This site on a bacterial histidine kinase posed a problem of mixed chemistry. Its strands presented methionine, leucine and tyrosine side chains right beside lysine, arginine and glutamate, while the surrounding loops offered polar groups. An antibody Fv had to cover the nonpolar surface without leaving buried charges and hydrogen-bonding groups unpartnered.

Target sequence: MSVNELDKLIKDIVVLATELKNKFTHEVSAPVNYACIFAQKQEEYEDLIRAAARLDTVIMEMTNGLLFELAGIETMSGTLKLLKIRQPDPTRPERGYADFTVADFSGFKQAYLNKTGFKLIVRPQLKMEMIELM

Starting Fv: VH: EVQLVQSGAEVKKPGESLKISCKGSGYSLKFQDIGWVRQMPGKGLEWMGIIEVGNGDTRYSPSFQGQVTISADKSISTAYLQWSSLKASDTAMYYCAREDWEEIVLDFWGQGTLVTVSS VL: DIQMTQSPSSLSASVGDRVTITCRASQSIYDELNWYQQKPGKAPKLLIYAASSLQSGVPSRFSGSGSGTDFTLTISSLQPEDFATYYCQQNQSLPLTFGQGTKVEVK

Structure prediction before any mutation:
């Protein structure tokens, strides 16, 4: 897999995630801050890792994949600087996801937390709370 | 591959200070978070706190706030747990573990450091 | 703080038995629940994260299920190396908290 093919996959994931965000929330200007690719086979995982290692990145090993800090990839929802490539998981057939930064999180939490399909996620290591659209 | 190697067992008297270490290898520790877990003799596991090695930021369990200090030296890939004045009740096994910042799980553990505090 | 209560505190089983351990949270933790195995004199080992995701290298006889407040660890056919203490641990909120443990002993 080439660096250009990886770049396109990332951008496609961000497009789909942005469309979902805009369909179910009013946060149309929220910038992307993180993306994850779900490898579907071990062979694909290894190919994705090799392609990503050609980027100007710092590699960190996580529980279920590798985390890369990117110089930056321009997407429709801003510059992406953080990418995870996740090992295959037969229970997760999706291609990837992206996270977005909400400027008024308290207001967003109050507006959406009680709606079906929204889940509060706390990430102590990042000193932040998130709401997942399920 | 991540490995965490802890400093050796300690036998101390009440009132003495102690600093135990947890040295990481593999990928850069400056992007990893290291948690500390206490296990008192014959008891379960207790999360004590965490340090983000890259920026030195710490969080403590309320039960351990003010009782210990968690620190790190990212230049040598090492996290620390320290006491200014040990008590007999500090006798326990102390583990360090890498916390995955996304899954929030302790996926790699050190071998443990036994601390014995007795007169 | 979110309290985690395991049941039973201990159990006796034979090789080949199906073993079930439960864990209850004092409030909803969604799927933010992990399972660890600890053998005497050893560090804990991660078995399952996110309620049901099997850690790499863990045998498929281990499985996790549940969401919300009630969770289950199952060993489908107990092996000699599975006699150990098992801990659940929530990661929904700080402080991170463990259950009190379930000791699985030879019958």
């Amino acid at each position: 897999m080439s660096v250009n093919e990886l770049d396109k996959l990332i951008k496609d994931i961000v497009v789909l995630a942005t469309e979902l965000k805009n369909k179910f929330t009013h946060e149309v200007s929220a910038p992307v801050n993180y993306a994850c690719i779900f490898a579907q086979k071990q062979e694909e995982y290894e190919d994705l890792i090799r392609a990503a290692a050609r980027l100007d990145t710092v590699i960190m090993e996580m529980t279920n994949g590798l985390l890369f800090e990117l110089a930056g990839i321009e997407t429709m929802s801003g510059t992406l600087k953080l990418l995870k490539i996740r090992q295959p998981d037969p229970t997760r057939p999706e291609r990837g996801y992206a996270d977005f930064t909400v400027a008024d999180f308290s207001g967003f939490k109050q507006a959406y937390l009680n709606k079906t399909g929204f889940k509060l996620i706390v990430r102590p290591q990042l000193k932040m709370e998130m709401i997942e659209l399920m | 591959e991540v490995q965490l190697v802890q400093s050796g067992a300690e036998v101390k008297k009440p009132g003495e200070s102690l600093k135990i270490s947890c040295k990481g290898s593999g990928y850069s520790l400056k992007f990893q978070d290291i948690g500390w877990v206490r296990q008192m003799p014959g008891k379960g596991l207790e999360w004590m706190g965490i340090i983000e090695v890259g920026n030195g930021d710490t969080r403590y369990s309320p039960s351990f706030q003010g009782q210990v200090t968690i620190s790190a030296d990212k230049s040598i890939s090492t996290a620390y747990l320290q006491w200014s004045s040990l008590k007999a009740s500090d006798t326990a096994m102390y583990y360090c573990a890498r916390e995955d910042w996304e899954e929030i799980v302790l996926d790699f553990w050190g071998q443990g450091t036994l601390v014995t505090v007795s007169s | 703080d979110i309290q985690m209560t395991q049941s039973p505190s201990s159990l006796s089983a034979s090789v080949g038995d199906r073993v079930t351990i439960t864990c209850r949270a004092s409030q909803s933790i969604y799927d933010e629940l992990n399972w660890y195995q600890q053998k005497p004199g050893k560090a804990p080992k991660l078995l399952i994260y996110a309620a049901s995701s099997l850690q790499s290298g863990v045998p498929s006889r281990f499985s996790g299920s549940g969401s919300g407040t009630d969770f289950t660890l199952t060993i489908s056919s107990l092996q000699p190396e599975d006699f150990a203490t098992y801990y659940c641990q929530q990661n929904q909120s700080l402080p991170l908290t463990f259950g009190q443990g379930t000791k699985v002993e030879v019958k």

Every structure and effect on binding described here came from computation rather than experiment. The prefixes H: and L: mark the binder's heavy and light chains, unprefixed residues belong to the target, and numbering is sequential along each chain. Each round was built on the best design so far, called the template.

Round 1 made the replacements H:D33W and L:Q55R, and the variant seemed, by prediction, to bind more strongly than the starting template. In CDR-H1, H:Asp33 had hydrogen-bonded to Gln125. The tryptophan gave up that bond but lay against both Gln125 and Leu126, suggesting that this loop suited a broad ring. L:Gln55 in CDR-L2 had only grazed Thr63, and the arginine found no lasting partner. Both replacements were carried forward, their contributions unseparated.

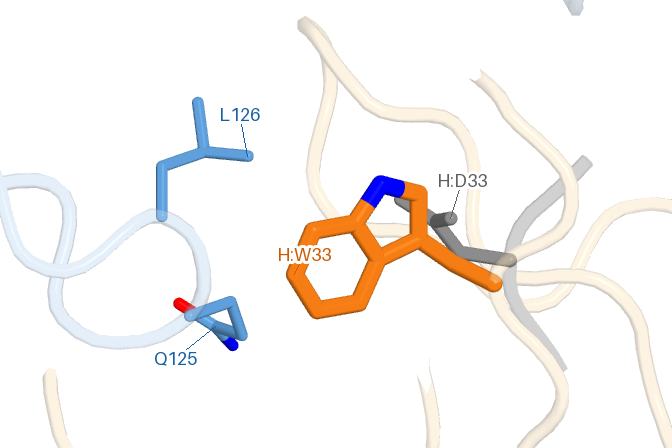
H:D33W beside Gln125 and Leu126, with the old side chain gray, the new one orange and target residues blue. Dashes in these pictures mark polar contacts in a single prediction; the description keeps to bonds found in a majority of the models.

Round 2 set H:D107S, L:Y49N and L:L94S against the template, and the computed outcome was strongly negative for binding. H:Asp107 in CDR-H3 had hydrogen-bonded to the backbone and side chain of Thr63, framework L:Tyr49 to Asn64, and L:Leu94 in CDR-L3 had rested on Pro124 and Gln125. The variant could not be placed reliably, so it was only an inference that three shorter side chains removed too much support.

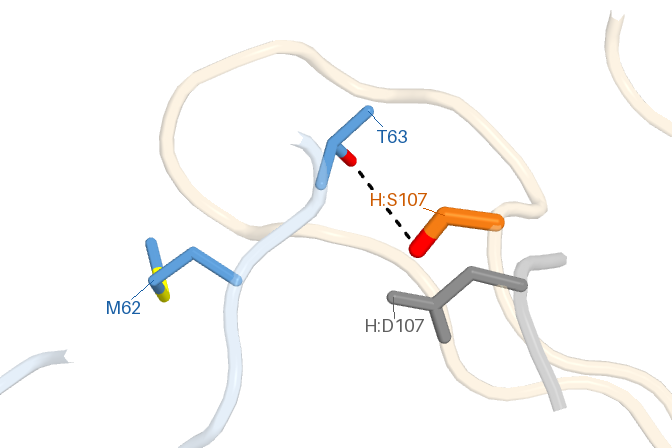
H:D107S with Met62 and Thr63.

If round 3's H:F31W and H:E103P went ahead, the prediction ran, the template would be matched as a binder. H:Phe31 in CDR-H1 had covered Met60, Leu67 and Leu82, whereas tryptophan only brushed Met60. In CDR-H3, proline exchanged the glutamate's hydrogen bond to Asn64 for contact with Thr63. New backbone hydrogen bonds from its neighbours may have offset the losses. Neither replacement was kept.

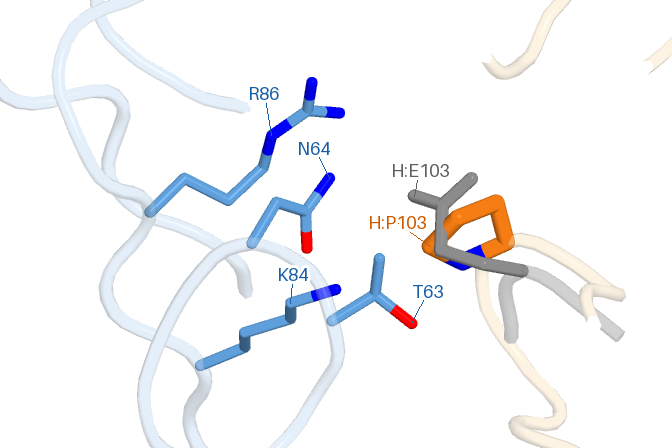
H:E103P among Thr63, Asn64, Lys84 and Arg86.

Round 4's variant, H:D57Y with H:I104Q, appeared in the model to bind less strongly than the template. The tyrosine in CDR-H2 leaned on Lys127, which the aspartate had scarcely reached. The glutamine in CDR-H3 kept the isoleucine's contacts with Arg123 and Gln125 and hydrogen-bonded to both. These apparent gains did not explain the decline, and the pair was dropped.

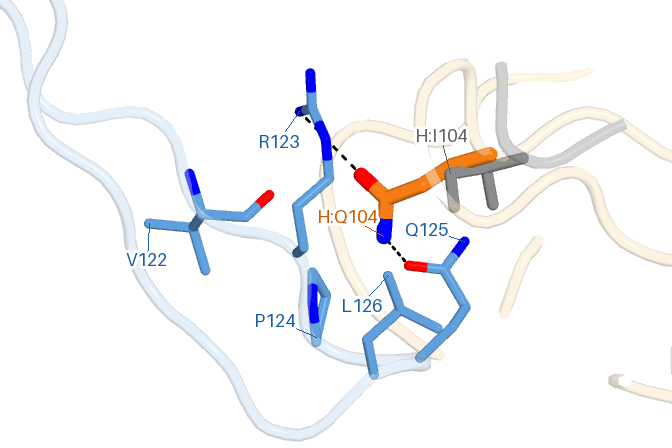
H:I104Q along the target stretch from Val122 to Leu126.

For round 5, H:R59N, H:E102D and L:L96M were computed against the template and came out flat for binding. Asparagine in CDR-H2 removed a positive charge near Lys127, but also the arginine's hydrogen bond to the Pro124 backbone. In CDR-H3, the shorter acid still engaged Tyr34 and Lys84 but lost Tyr97. Methionine in CDR-L3, like leucine, hardly met Gln125. The template stood.

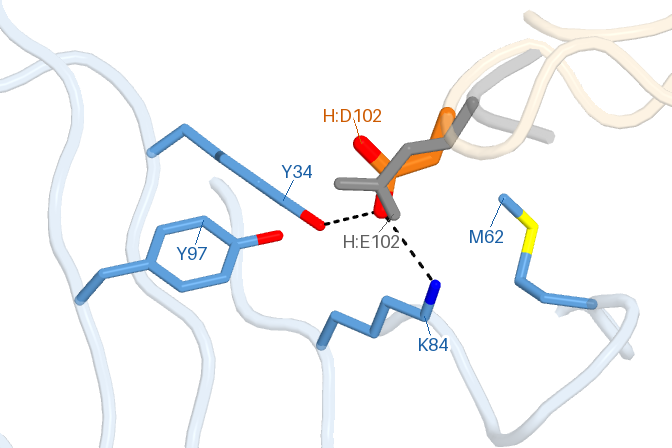
H:E102D with Tyr34, Met62, Lys84 and Tyr97.

With H:G26E in round 6, the template was expected to be equalled as a binder. Neither glycine nor glutamate at this CDR-H1 position held a contact with the target, so the added charge apparently had nothing to act on. The glycine stayed.

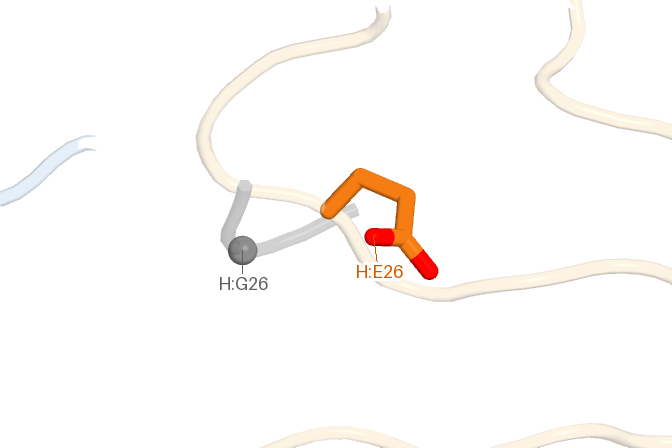
H:G26E, with no target residue near enough to draw.

Round 7 tried H:R59Y alone, and predicted binding seemed about as strong as the template's. Tyrosine lay against Pro124 and Gln125, giving up the arginine's backbone hydrogen bond along with its uneasy closeness to Lys127. As in round 5, the arginine's benefit and cost may have cancelled. The replacement was not adopted.

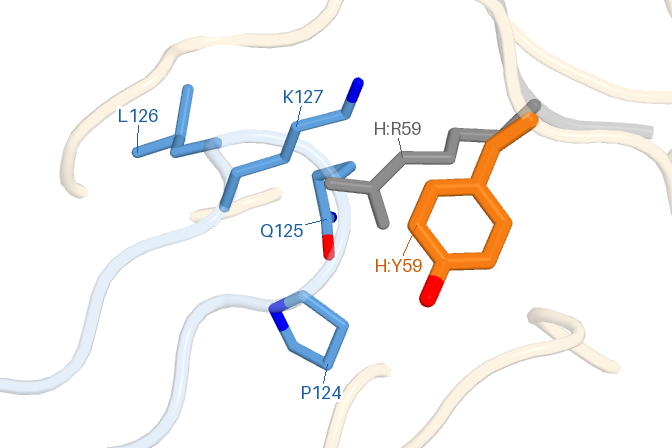
H:R59Y beside Pro124, Gln125, Leu126 and Lys127.

Round 8 set H:E102T and L:E32R against the template, and the computed outcome was positive for binding. H:Glu102 had hydrogen-bonded to Tyr34 and Tyr97 and formed a salt bridge with Lys84. Threonine fitted against Tyr34, Met62 and Lys84 and hydrogen-bonded to the lysine, while H:Glu103 took over the salt bridge. A methyl beside a hydroxyl plausibly suited this partly nonpolar spot. Neither residue at L:32 in CDR-L1 made a steady contact, though an indirect effect remained possible. Both replacements entered the template.

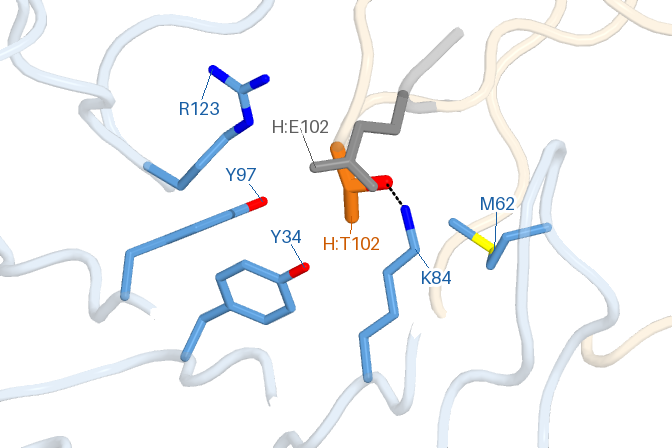
H:E102T among Tyr34, Met62, Lys84, Tyr97 and Arg123.

If round 9's L:L96H went ahead, the new template was predicted to be matched. The leucine had no stable target contact and histidine only skimmed Gln125, so this position seemed peripheral. Leucine was retained.

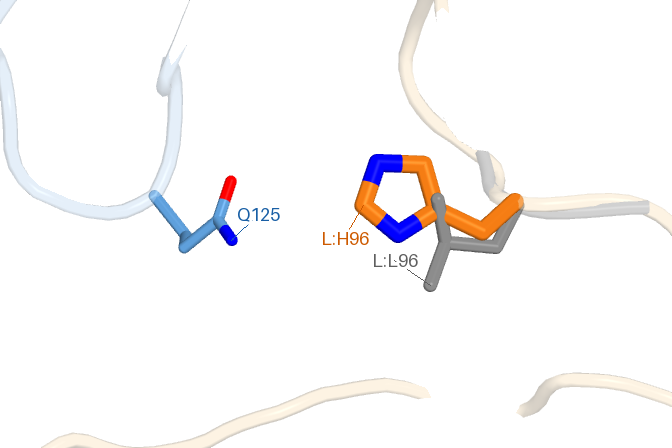
L:L96H near Gln125, with the old binder laid onto the new pose.

Round 10 combined H:T102Y and L:R55Y, giving a variant that seemed in the model to bind less strongly than the template. H:Tyr102 kept contact with Tyr34 and gained hydrogen bonds to Asp99 and Arg123, but lost the threonine's hold on Met62 and Lys84. L:Tyr55 settled on Thr63, which the arginine had merely brushed. The ring at H:102 may have been too bulky to sit where threonine had. Both were discarded.

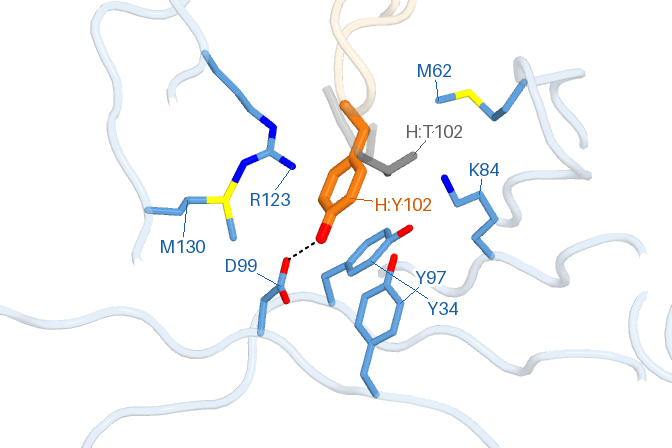
H:T102Y with Tyr34, Met62, Lys84, Asp99 and Arg123.

In round 11, H:S28V, H:W101Y and H:T102Y were computed against the template, with a negative result for binding. Valine in CDR-H1 lost the serine's backbone pairing with Ile59. H:Trp101 in CDR-H3 had spanned Tyr34, Leu67, Leu82 and Arg123, whereas tyrosine there met only Leu126, and H:Tyr102 again lacked the bond to Lys84. Poorer coverage of the nonpolar patch was one likely cause. None was kept.

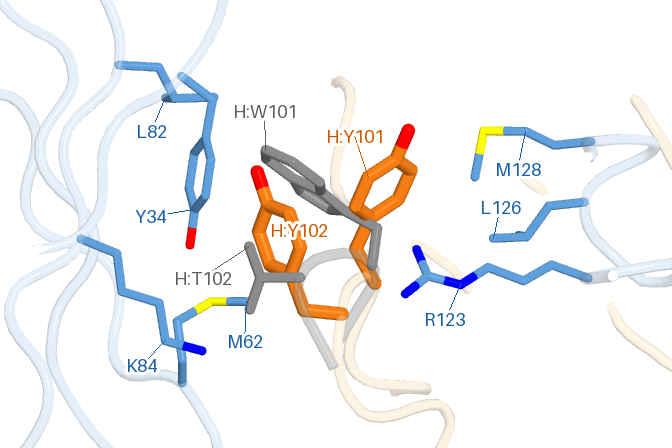
H:T102Y and H:W101Y among Tyr34, Met62, Leu82, Lys84, Arg123 and Leu126.

Had round 12's H:D57N, H:D100R and L:Y30F gone ahead, the template would have been by far the better predicted binder. Of the three original residues, only H:Asp100 in CDR-H3 had steady contacts, touching Met62 and hydrogen-bonding to the backbone and side chain of Thr63. No dependable pose emerged for the variant. A long cation replacing that compact acceptor near Lys84 was the natural suspect, and the template was left alone.

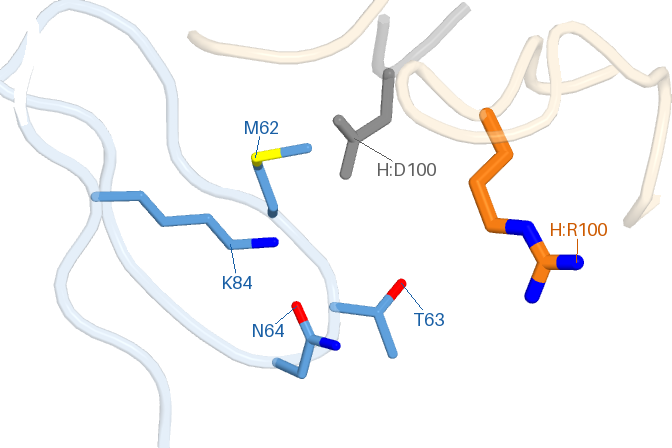
H:D100R with Met62, Thr63, Asn64 and Lys84.

Round 13 tested H:F31R, and the variant appeared, as modelled, to bind more strongly than the template. Phenylalanine had by then rested on Ile59 and Leu82, and arginine kept only Leu82. The gain belonged to this single replacement, but the contacts did not explain it, as no new salt bridge appeared. It was carried forward.

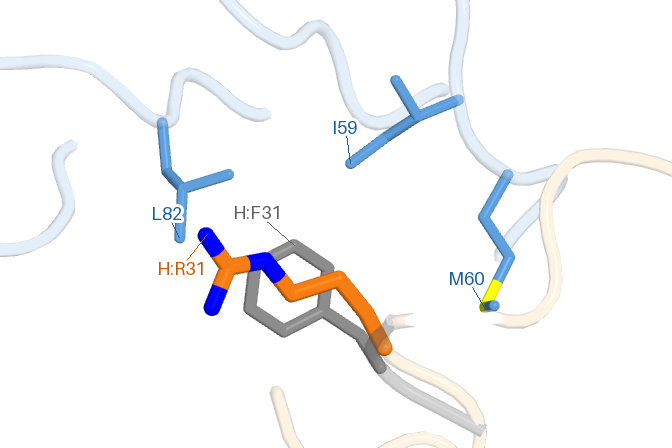
H:F31R beside Ile59, Met60 and Leu82.

Round 14 compared H:Y27M, H:R31K and L:Y49L with the template, and the computed outcome was positive for binding. Methionine in CDR-H1 gave up the tyrosine's contact with Glu61. H:Lys31 traded Leu82 for Met60 and formed a salt bridge with Glu69, plausibly using both its hydrocarbon stem and its charged tip. L:Leu49 stayed on Thr63 without the tyrosine's bond to Asn64, and elsewhere H:Asp100 gained a salt bridge with Lys84. All three were adopted, with no way to apportion credit.

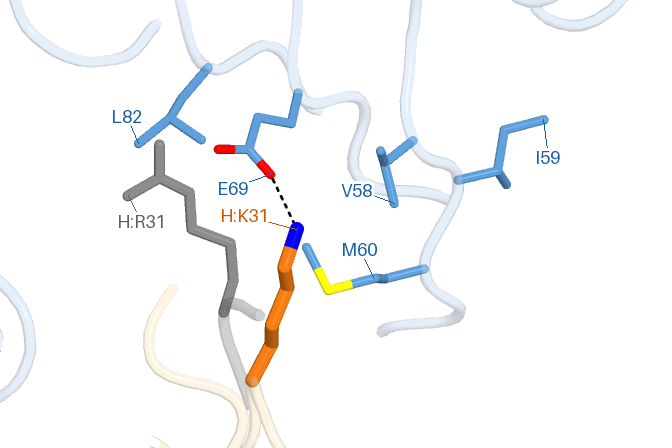
H:R31K with Val58, Ile59, Met60, Glu69 and Leu82.

If H:K31R, H:W101Y and L:R55A went ahead in round 15, the template was expected to remain much the better binder. Arginine kept the Glu69 salt bridge but left Met60, and alanine lost only faint contacts with Thr63 and Asn64. H:Tyr101 preserved the backbone hydrogen bond to Arg123 yet abandoned Tyr34, Met62, Leu67 and Leu82 for Leu126. This echo of round 11 suggested that the patch needed the larger indole. The set was rejected.

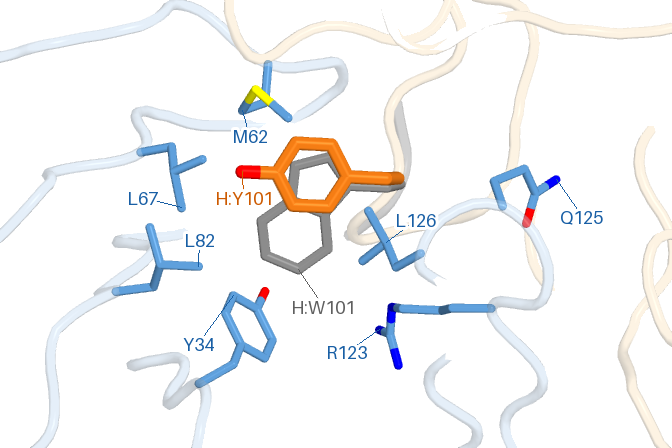
H:W101Y among Tyr34, Met62, Leu67, Leu82, Arg123 and Leu126.

Round 16's variant, H:E52N with H:V105S, seemed by computation to bind about as strongly as the template. The glutamate in CDR-H2 had hardly reached Gln125, and asparagine made no lasting contact. In CDR-H3, serine swapped the valine's packing against Thr63 for a hydrogen bond, apparently an even trade. Neither was taken up.

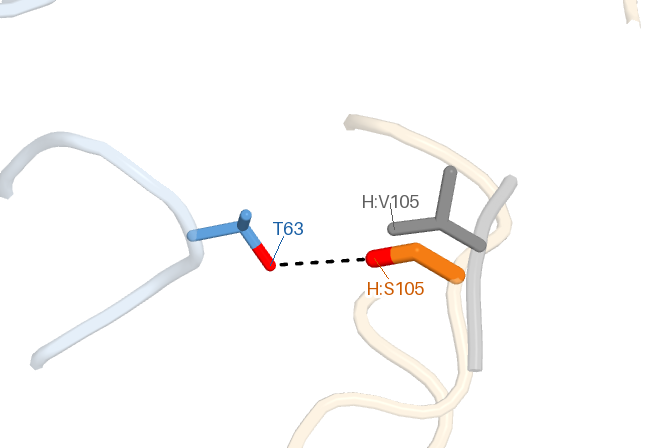
H:V105S beside Thr63.

Round 17 set H:T102S, L:S56D and L:L94G against the template, and the computed outcome was negative for binding. Serine kept Tyr34 and the hydrogen bond to Lys84 but no longer pressed against Leu67 or the lysine, probably for want of the methyl. Aspartate in CDR-L2 preserved the bonds to Asn64 and Gln87, while glycine lost a faint touch on Val122 and may have loosened CDR-L3. The template was unchanged.

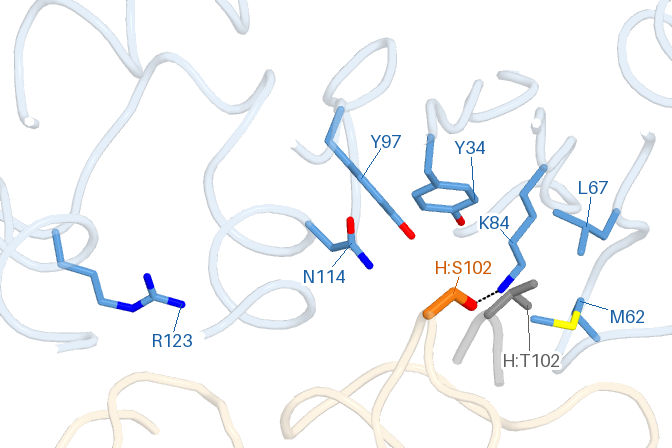
H:T102S with Tyr34, Met62, Leu67, Lys84 and Arg123.

The best design overall was the template from round 14, carrying H:Y27M, H:F31K, H:D33W, H:E102T, L:E32R, L:Y49L and L:Q55R. It was predicted to bind far better than the start, with a confidently modelled interface.

Final Fv: VH: EVQLVQSGAEVKKPGESLKISCKGSGMSLKKQWIGWVRQMPGKGLEWMGIIEVGNGDTRYSPSFQGQVTISADKSISTAYLQWSSLKASDTAMYYCAREDWTEIVLDFWGQGTLVTVSS VL: DIQMTQSPSSLSASVGDRVTITCRASQSIYDRLNWYQQKPGKAPKLLILAASSLRSGVPSRFSGSGSGTDFTLTISSLQPEDFATYYCQQNQSLPLTFGQGTKVEVK

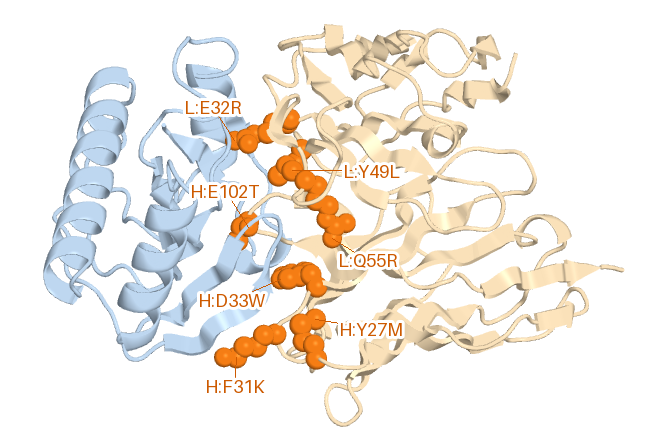
The whole final complex, with the target pale blue, the binder pale orange and side chains that differ from the start as orange spheres.

The predictions favored an interface carried by CDR-H3. H:Trp101 covered Tyr34, Met62, Leu67 and Leu82, and H:Thr102 supplied compact packing with a hydrogen bond to Lys84. Acids flanked them, with H:Asp100 and H:Asp107 holding Thr63 and H:Glu103 pairing with Lys84 and Arg86. Around that core, the favored design placed a long cation at H:31 near Met60 and Glu69, a broad aromatic at H:33 against Pro124 and Gln125, and an acid at L:31 opposite Lys119.

The replacements tried at H:26, H:59 and L:96 made little predicted difference. The predictions went against variants that shrank H:Trp101, put tyrosine or serine in place of H:Thr102, made H:Ile104 polar, or removed either aspartate facing Thr63, although each warning came from combined replacements. Added hydrogen bonds were no guarantee of better predicted binding, and the safer course was to keep the nonpolar patch covered and the charges beside it paired.